# Edits to a minibinder against a PqqD family protein

The target is a PqqD family protein from Cystobacter.

Target sequence: MSSQWRYTKTPDLRLRPLKEHGYLLVFTPSRPRLHWLNLNAWLIFELCDGKTEEQLRQAYVAAVSRKLSPEEAWSQLQAGLAQLERIDVVRKSEAKEVYI

Starting binder sequence: MSEENKEKLRKKVRKFLEDVVEEFLKNGGGKNLKEFIEENPKNPIFALSLDEMPEYTDADWDEILDIVEEEFKEFFKELEKRQ

The two are predicted to dock like this:
Amino acid sequence: MSSQWRYTKTPDLRLRPLKEHGYLLVFTPSRPRLHWLNLNAWLIFELCDGKTEEQLRQAYVAAVSRKLSPEEAWSQLQAGLAQLERIDVVRKSEAKEVYI
Amino acid sequence: MSEENKEKLRKKVRKFLEDVVEEFLKNGGGKNLKEFIEENPKNPIFALSLDEMPEYTDADWDEILDIVEEEFKEFFKELEKRQ
């Protein structure tokens, strides 16, 4: 399984962890919006350090393996990445062009 | 930030949080919302966004985040008393 996309954190975010309550406040100053990430979204966000989707799948599945099956973790990861990208908290970047 | 704009921000955040709680309760989760969001990794709520903050586009975003953090902490403290 291969992916053309790598996921990184959007630059210039302002972050405020609320560890006592298990969520992260994220501010995207370019279109001023405040986002509230729950524990799962926060973990997915932290893992977005240039990993491909397959690398993210392996990391997230391992991280939540005590609570979720691999299939459940994969489903959550895909939903979380789509949501975090939609609100510009993470970004996809293209892999090198392998196709013409 | 002016005290007037700070109070407008607090009200907007509180309204947002109350709306989140109402939506959660409508969907059958009539228990501790904070625990539901924080402790159940199967929950579908990953990120929630507060839109339209044009009155707060000044460069002092740390002050905005301080106010929001305070409101979140106070709201969840109050929510525990309701449960």

Every structure and binding outcome described here comes from computational prediction, not from measurement.

## The binder's helices

Round 1 makes the edit L65K in binder helix 3, where the leucine rests against target R16. The edit is predicted to diminish binding, so the starting design remains the running best. No reliable bound arrangement emerges, plausibly because the lysine brings a positive charge next to the arginine.

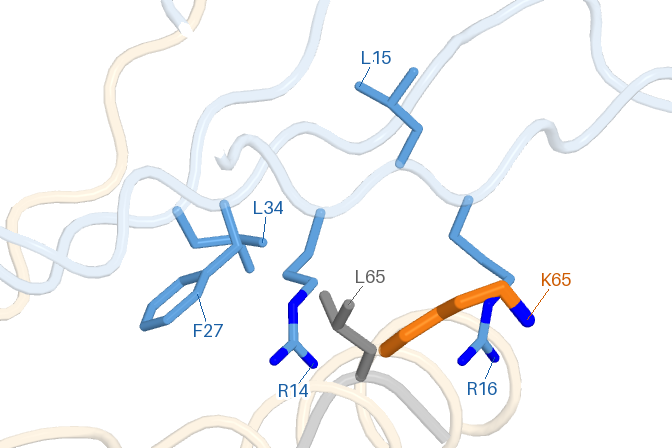
L65K, overlaid on the earlier pose near target R14, R16 and F27, with the old side chain gray, the new one orange and target residues blue. These views use one predicted model apiece and draw its polar contacts as dashes; the discussion ignores those that don't recur across predictions.

Round 2 tests K34L in helix 2, at a lysine with no stable target contact. The predicted effect is neutral, and the edit is set aside. The leucine also lacks a stable partner, although binder L50 and W61 now meet target P32 and P29, respectively.

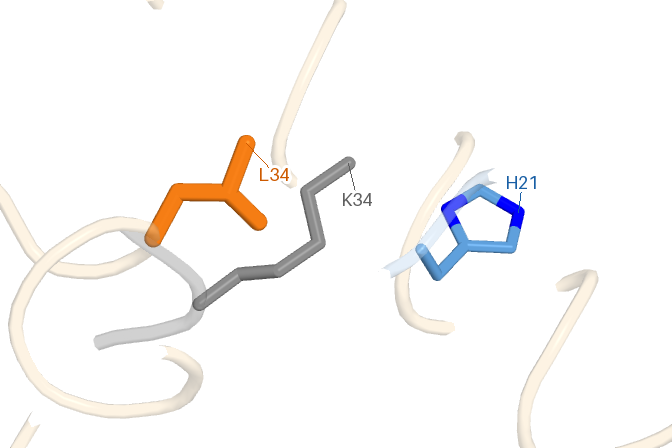
K34L near target H21.

In round 3, E69K replaces a helix 3 glutamate that forms a salt bridge with target R16 and touches target L18. It is predicted to be deleterious and is dropped. The binder cannot be placed with confidence, probably because the charge reversal turns attraction to R16 into repulsion.

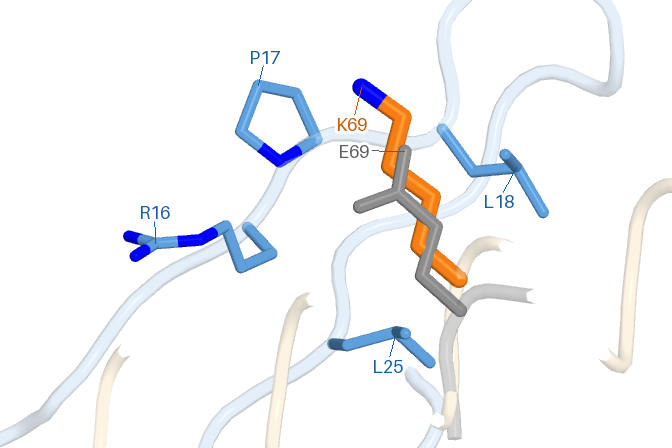
E69K near target R16 and L18.

Round 4 combines L17M in helix 1 with F72A in helix 3. Both original residues touch target W36, and F72 also reaches target L18 and L25. Predicted binding is essentially unchanged, and neither edit is kept. Both new residues contact only W36, which loses binder V20 and I37. The contacts do not explain why these losses are tolerated.

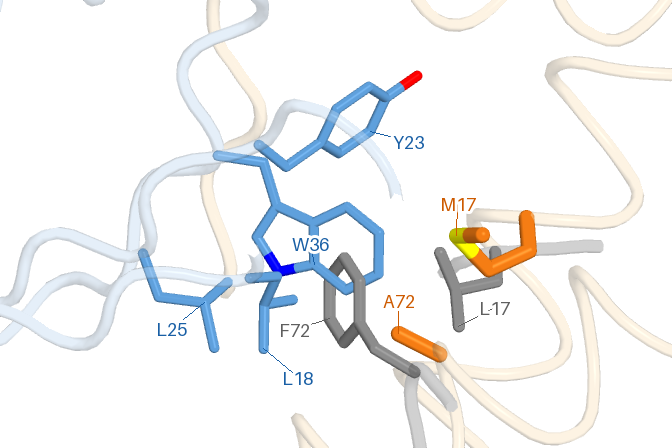
L17M and F72A with target L18, Y23, L25 and W36.

## The binder's strand and its surroundings

Round 5 introduces A47T in the binder's strand, where the alanine has no consistent target contact. This edit is predicted to boost binding and enters the running best. The threonine lies against target R33 and H35 and hydrogen-bonds to H35, while binder L50 gains target P32. Its small, hydroxyl-bearing side chain appears to suit these polar neighbours.

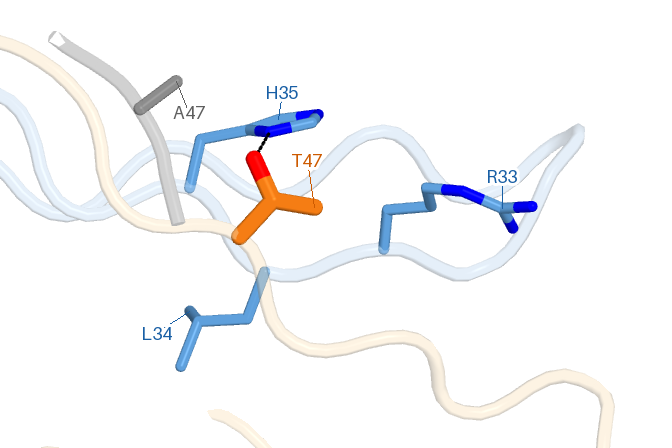
A47T with target R33, L34 and H35, the old binder overlaid on the new pose.

In round 6, D51E lengthens a loop residue that touches target P32 and pairs with target R33. The edit is predicted to be neutral and is not retained. Glutamate preserves both the packing and the salt bridge, suggesting that either acidic side chain serves.

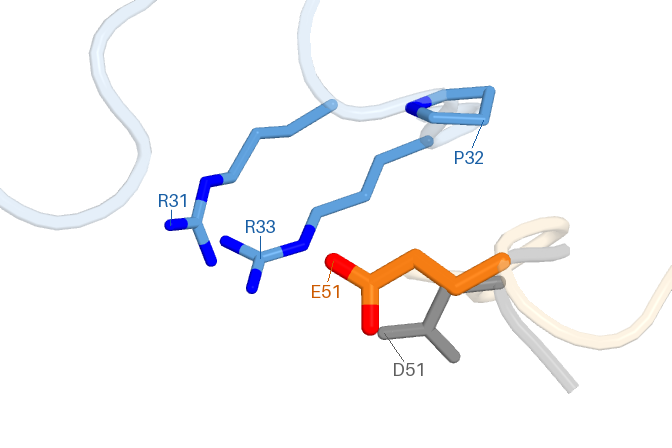
D51E beside target P32 and R33.

Round 7 tries L65Y, at a leucine that now contacts target R14, R16 and F27. The substitution is predicted to diminish binding, and leucine stays. Tyrosine keeps those partners, adds target L34 and hydrogen-bonds to the R14 backbone. The added contacts do not explain the result, though the ring may fit less comfortably than leucine.

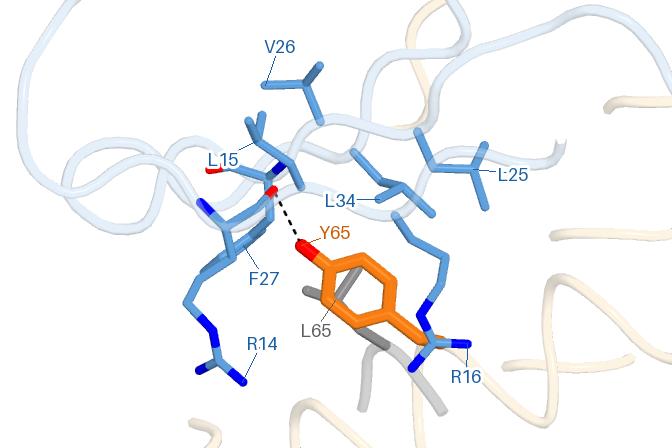
L65Y among target R14, R16, F27 and L34.

Round 8 pairs V20I in helix 1 with E38Y in helix 2. The valine touches target W36, and the glutamate's backbone hydrogen-bonds to target N38. The pair is predicted to be deleterious and is discarded. I20 still touches W36, but binder F16 no longer does, and Y38 exchanges the hydrogen bond for packing against target H21, G22 and L39. Either edit could be responsible.

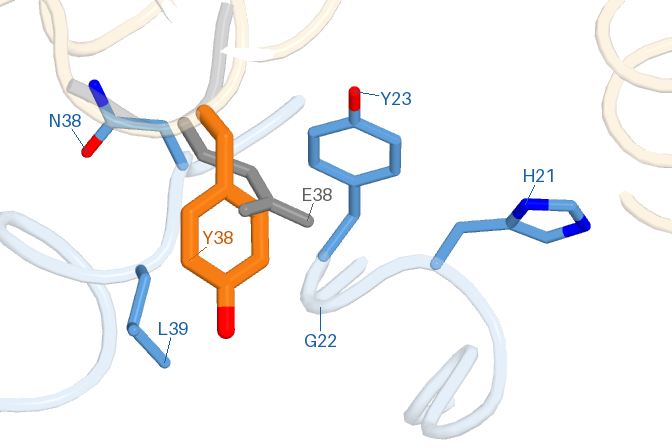
E38Y near target H21, G22, N38 and L39.

Round 9 makes K34R, at a lysine that only grazes target E20, H21 and Y23. No appreciable change in binding is predicted, so lysine remains. Arginine merely brushes H21 and Y23, consistent with a peripheral position.

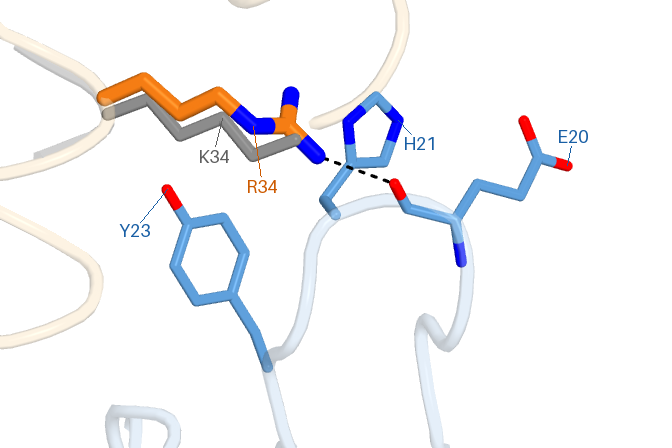
K34R near target E20, H21 and Y23.

In round 10, V20I, again beside target W36, accompanies S49W at a strand serine in slight contact with target P32 and R33. Together they are predicted to diminish binding, and both are dropped. I20 retains W36, W49 lies against R33, and binder Y56 gains P32. These contacts offer no clear cause. V20I is shared with round 8 but is never tested alone.

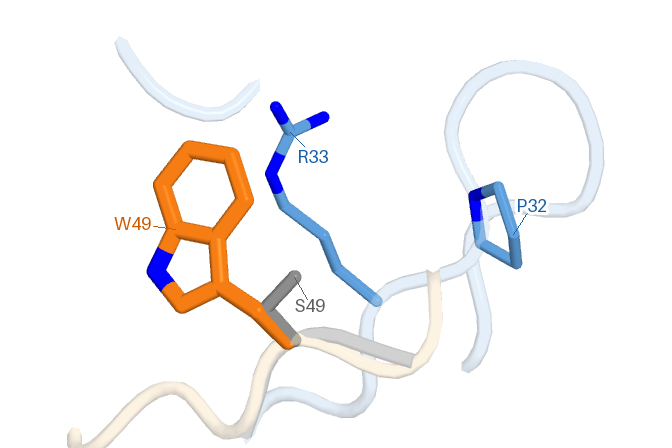
S49W beside target P32 and R33.

Round 11 applies T47I to the threonine that contacts target R33 and hydrogen-bonds to target H35. A deleterious effect is predicted, and threonine stays. Isoleucine touches target I87 instead, and binder D51 loses its salt bridge to R33. Since threonine outperforms both alanine and isoleucine, its hydroxyl is the likely advantage.

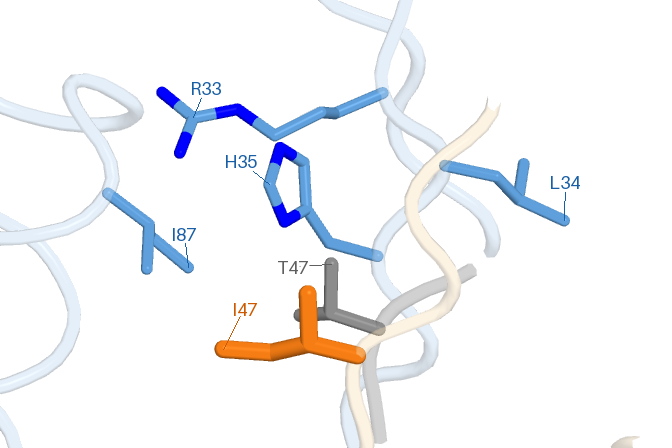
T47I with target R33, H35 and I87.

Round 12 combines I45M and L50Y. Strand residue I45 nestles among target L37, A41, Q83, L84 and I87, while loop residue L50 touches target F27 and P32 and shares a backbone hydrogen bond with P32. The pair is predicted to diminish binding sharply and is rejected. The binder shifts, M45 loses L37 and I87 while gaining target G80, and Y50 contacts only target L34. Either change of shape may disturb the strand's seating.

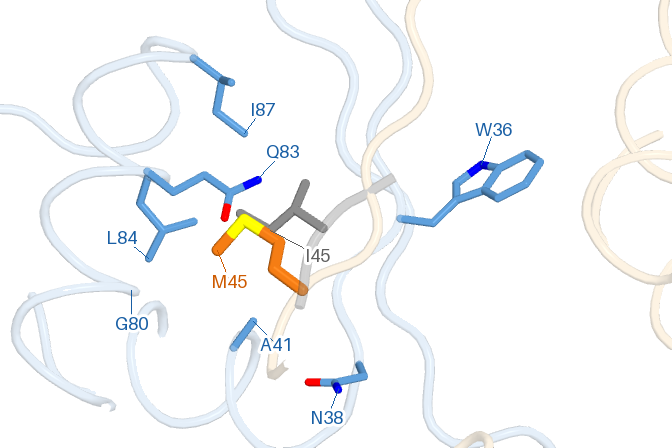
I45M among target A41, Q83, L84 and I87.

Round 13 joins L48S with F72Y. Strand residue L48 meets target L34 through both side-chain packing and a backbone hydrogen bond, and F72 contacts target L18, L25, L34 and W36. The combination is predicted to be strongly deleterious and is not kept. S48 retains only the backbone bond, Y72 trades L25 and L34 for target H21 and Y23, and binder L17, V20 and I37 lose W36. Disrupted hydrophobic packing is a plausible cause, though neither edit is isolated.

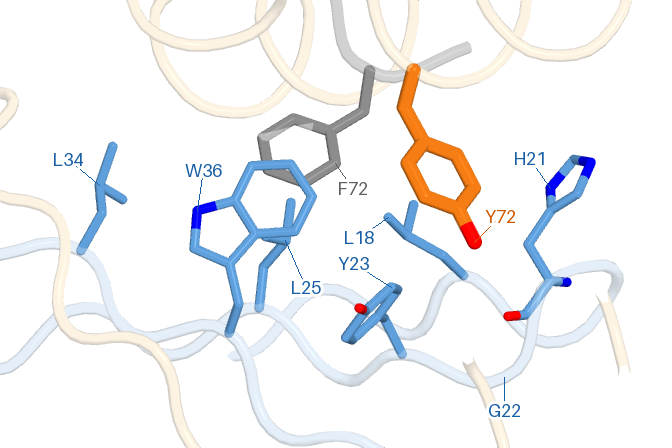
F72Y with target L18, H21, Y23, L25, L34 and W36.

## Around target W36 and Y23

Round 14 tests F16M at a helix 1 phenylalanine lying against target W36. The edit is predicted to diminish binding, so F16 is retained. Methionine makes only glancing contact with W36, although binder E38 gains target Y23. The flexible chain probably covers the tryptophan less well than an aromatic ring.

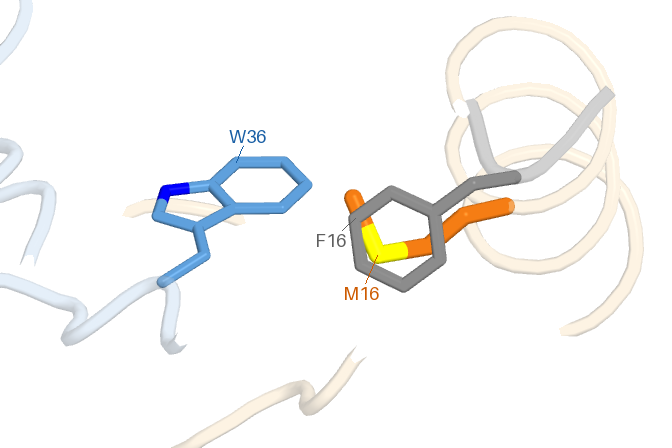
F16M beside target W36.

In round 15, K34Y replaces the lysine at the fringe of target E20, H21 and Y23. It is predicted to be neutral and is left out. Tyrosine only skims H21 and Y23. With leucine and arginine also neutral, this side chain seems to contribute little.

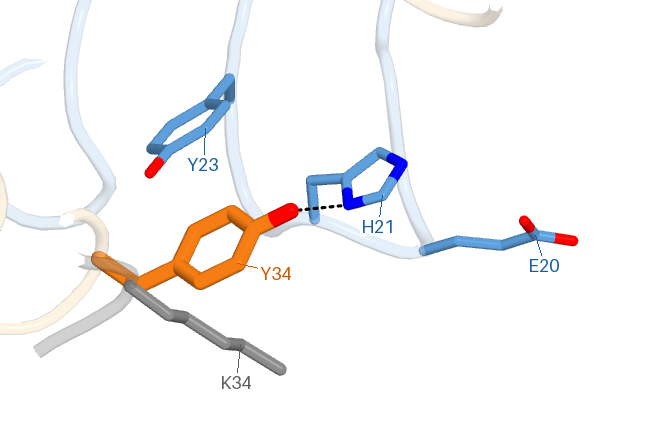
K34Y near target E20, H21 and Y23.

Round 16 couples L17F in helix 1 with F46L in the strand. Both original side chains contact target W36, and F46 also pairs with its backbone. The edits are predicted to be beneficial, and both join the running best. Their W36 contacts persist, binder L50 gains target L34, and binder L65 and V68 gain target L25, while binder V20 and I37 lose W36. Relocating the aromatic bulk may let the surfaces settle together, but neither edit can be credited alone.

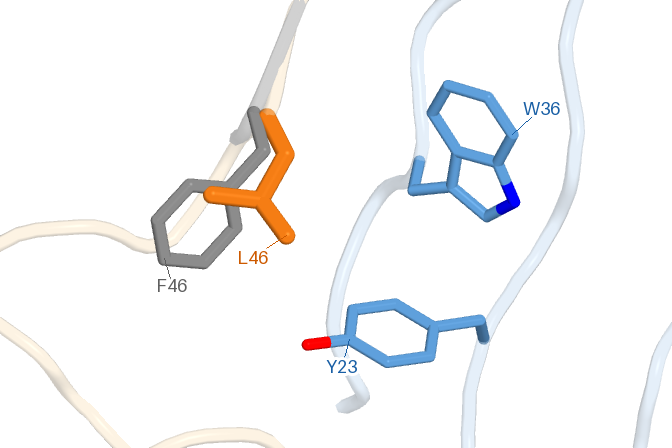
F46L with target Y23 and W36.

## Around target R14, R16 and N38

Round 17 makes N43V, at a loop residue that grazes target N38, and W61Y, at a helix 3 residue resting on target F27. The pair is predicted to boost binding and is carried forward. V43 remains marginal, whereas Y61 contacts target R14 and P29 as well as F27. The smaller ring may fit this patch better, although contacts also change near the loop and N43V could contribute.

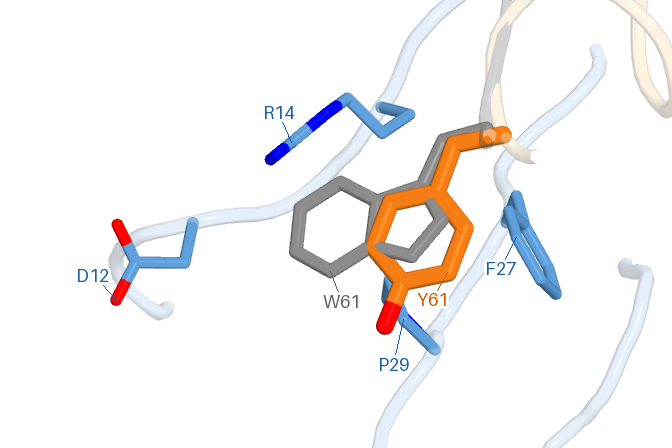
W61Y among target R14, F27 and P29.

In round 18, D62E extends a helix 3 aspartate that scarcely reaches target R16. Predicted binding stays about the same, and aspartate is kept. Glutamate forms a salt bridge with R16, perhaps adding little because that arginine already has acidic partners.

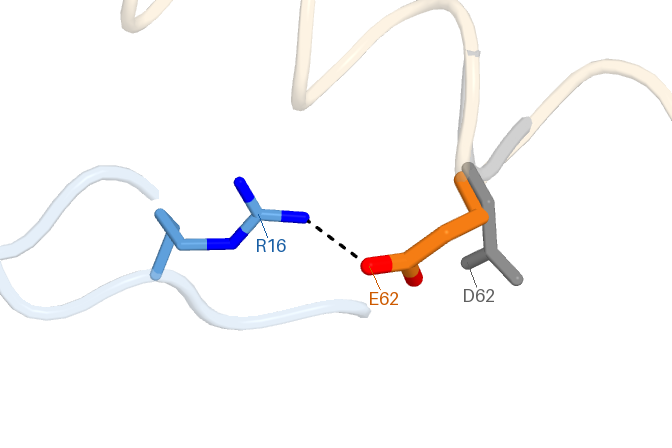
D62E beside target R16.

Round 19 introduces N40I in helix 2, where the asparagine lightly brushes target H21, G22, N38 and L39. It is predicted to be beneficial and enters the running best. Isoleucine itself only grazes target Y23. Elsewhere, the backbone of binder V43 gains a hydrogen bond to target N38, and binder P44 and L46 gain packing against target Q83 and W36, while binder P41 and I45 lose target Y23 and L37. The benefit may be indirect, arising from an adjustment of the loop and strand.

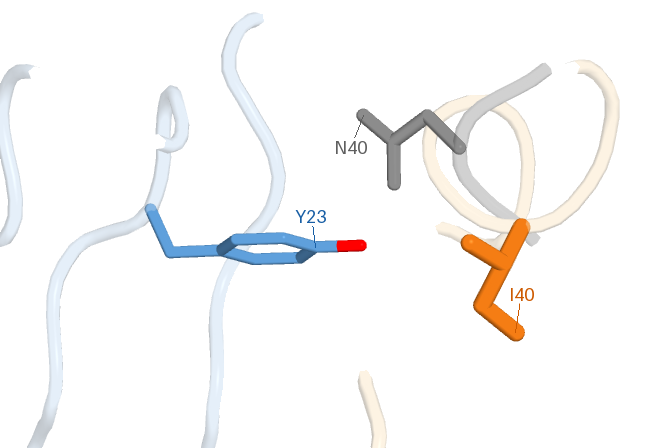
N40I near target Y23, the old binder overlaid on the new pose.

## The whole interface

The overall best design carries L17F, N40I, N43V, F46L, A47T and W61Y. Together these edits are predicted to boost binding greatly over the start, and the interface is modelled with confidence.

Final binder sequence: MSEENKEKLRKKVRKFFEDVVEEFLKNGGGKNLKEFIEEIPKVPILTLSLDEMPEYTDADYDEILDIVEEEFKEFFKELEKRQ

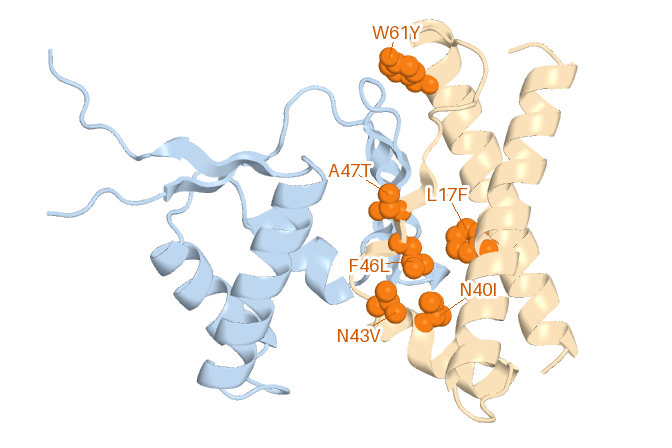
The final complex, with the target pale blue, the binder pale orange and side chains that differ from the start as orange spheres.

The predictions favor a binder whose backbone at positions 44, 46, 48 and 50 pairs with target N38, W36, L34 and P32. Along this segment they favor branched hydrophobic residues at 45, 48 and 50, threonine at 47 for target H35, and an acidic residue at 51 for target R33. Target W36 is best served by binder F16 together with the F17 and L46 pair. In helix 3, the preferred arrangement has Y61 against target F27, leucine at 65, and acidic residues, notably E69, facing target R14 and R16. Isoleucine is favored at binder position 40, whereas position 34 tolerates every replacement tried.

The predictions disfavor lysine facing target R16, tyrosine at binder position 65, methionine at 16 and loss of the hydroxyl at 47. Most strongly disfavored are the paired edits I45M with L50Y and L48S with F72Y, both of which alter hydrophobic packing along the strand.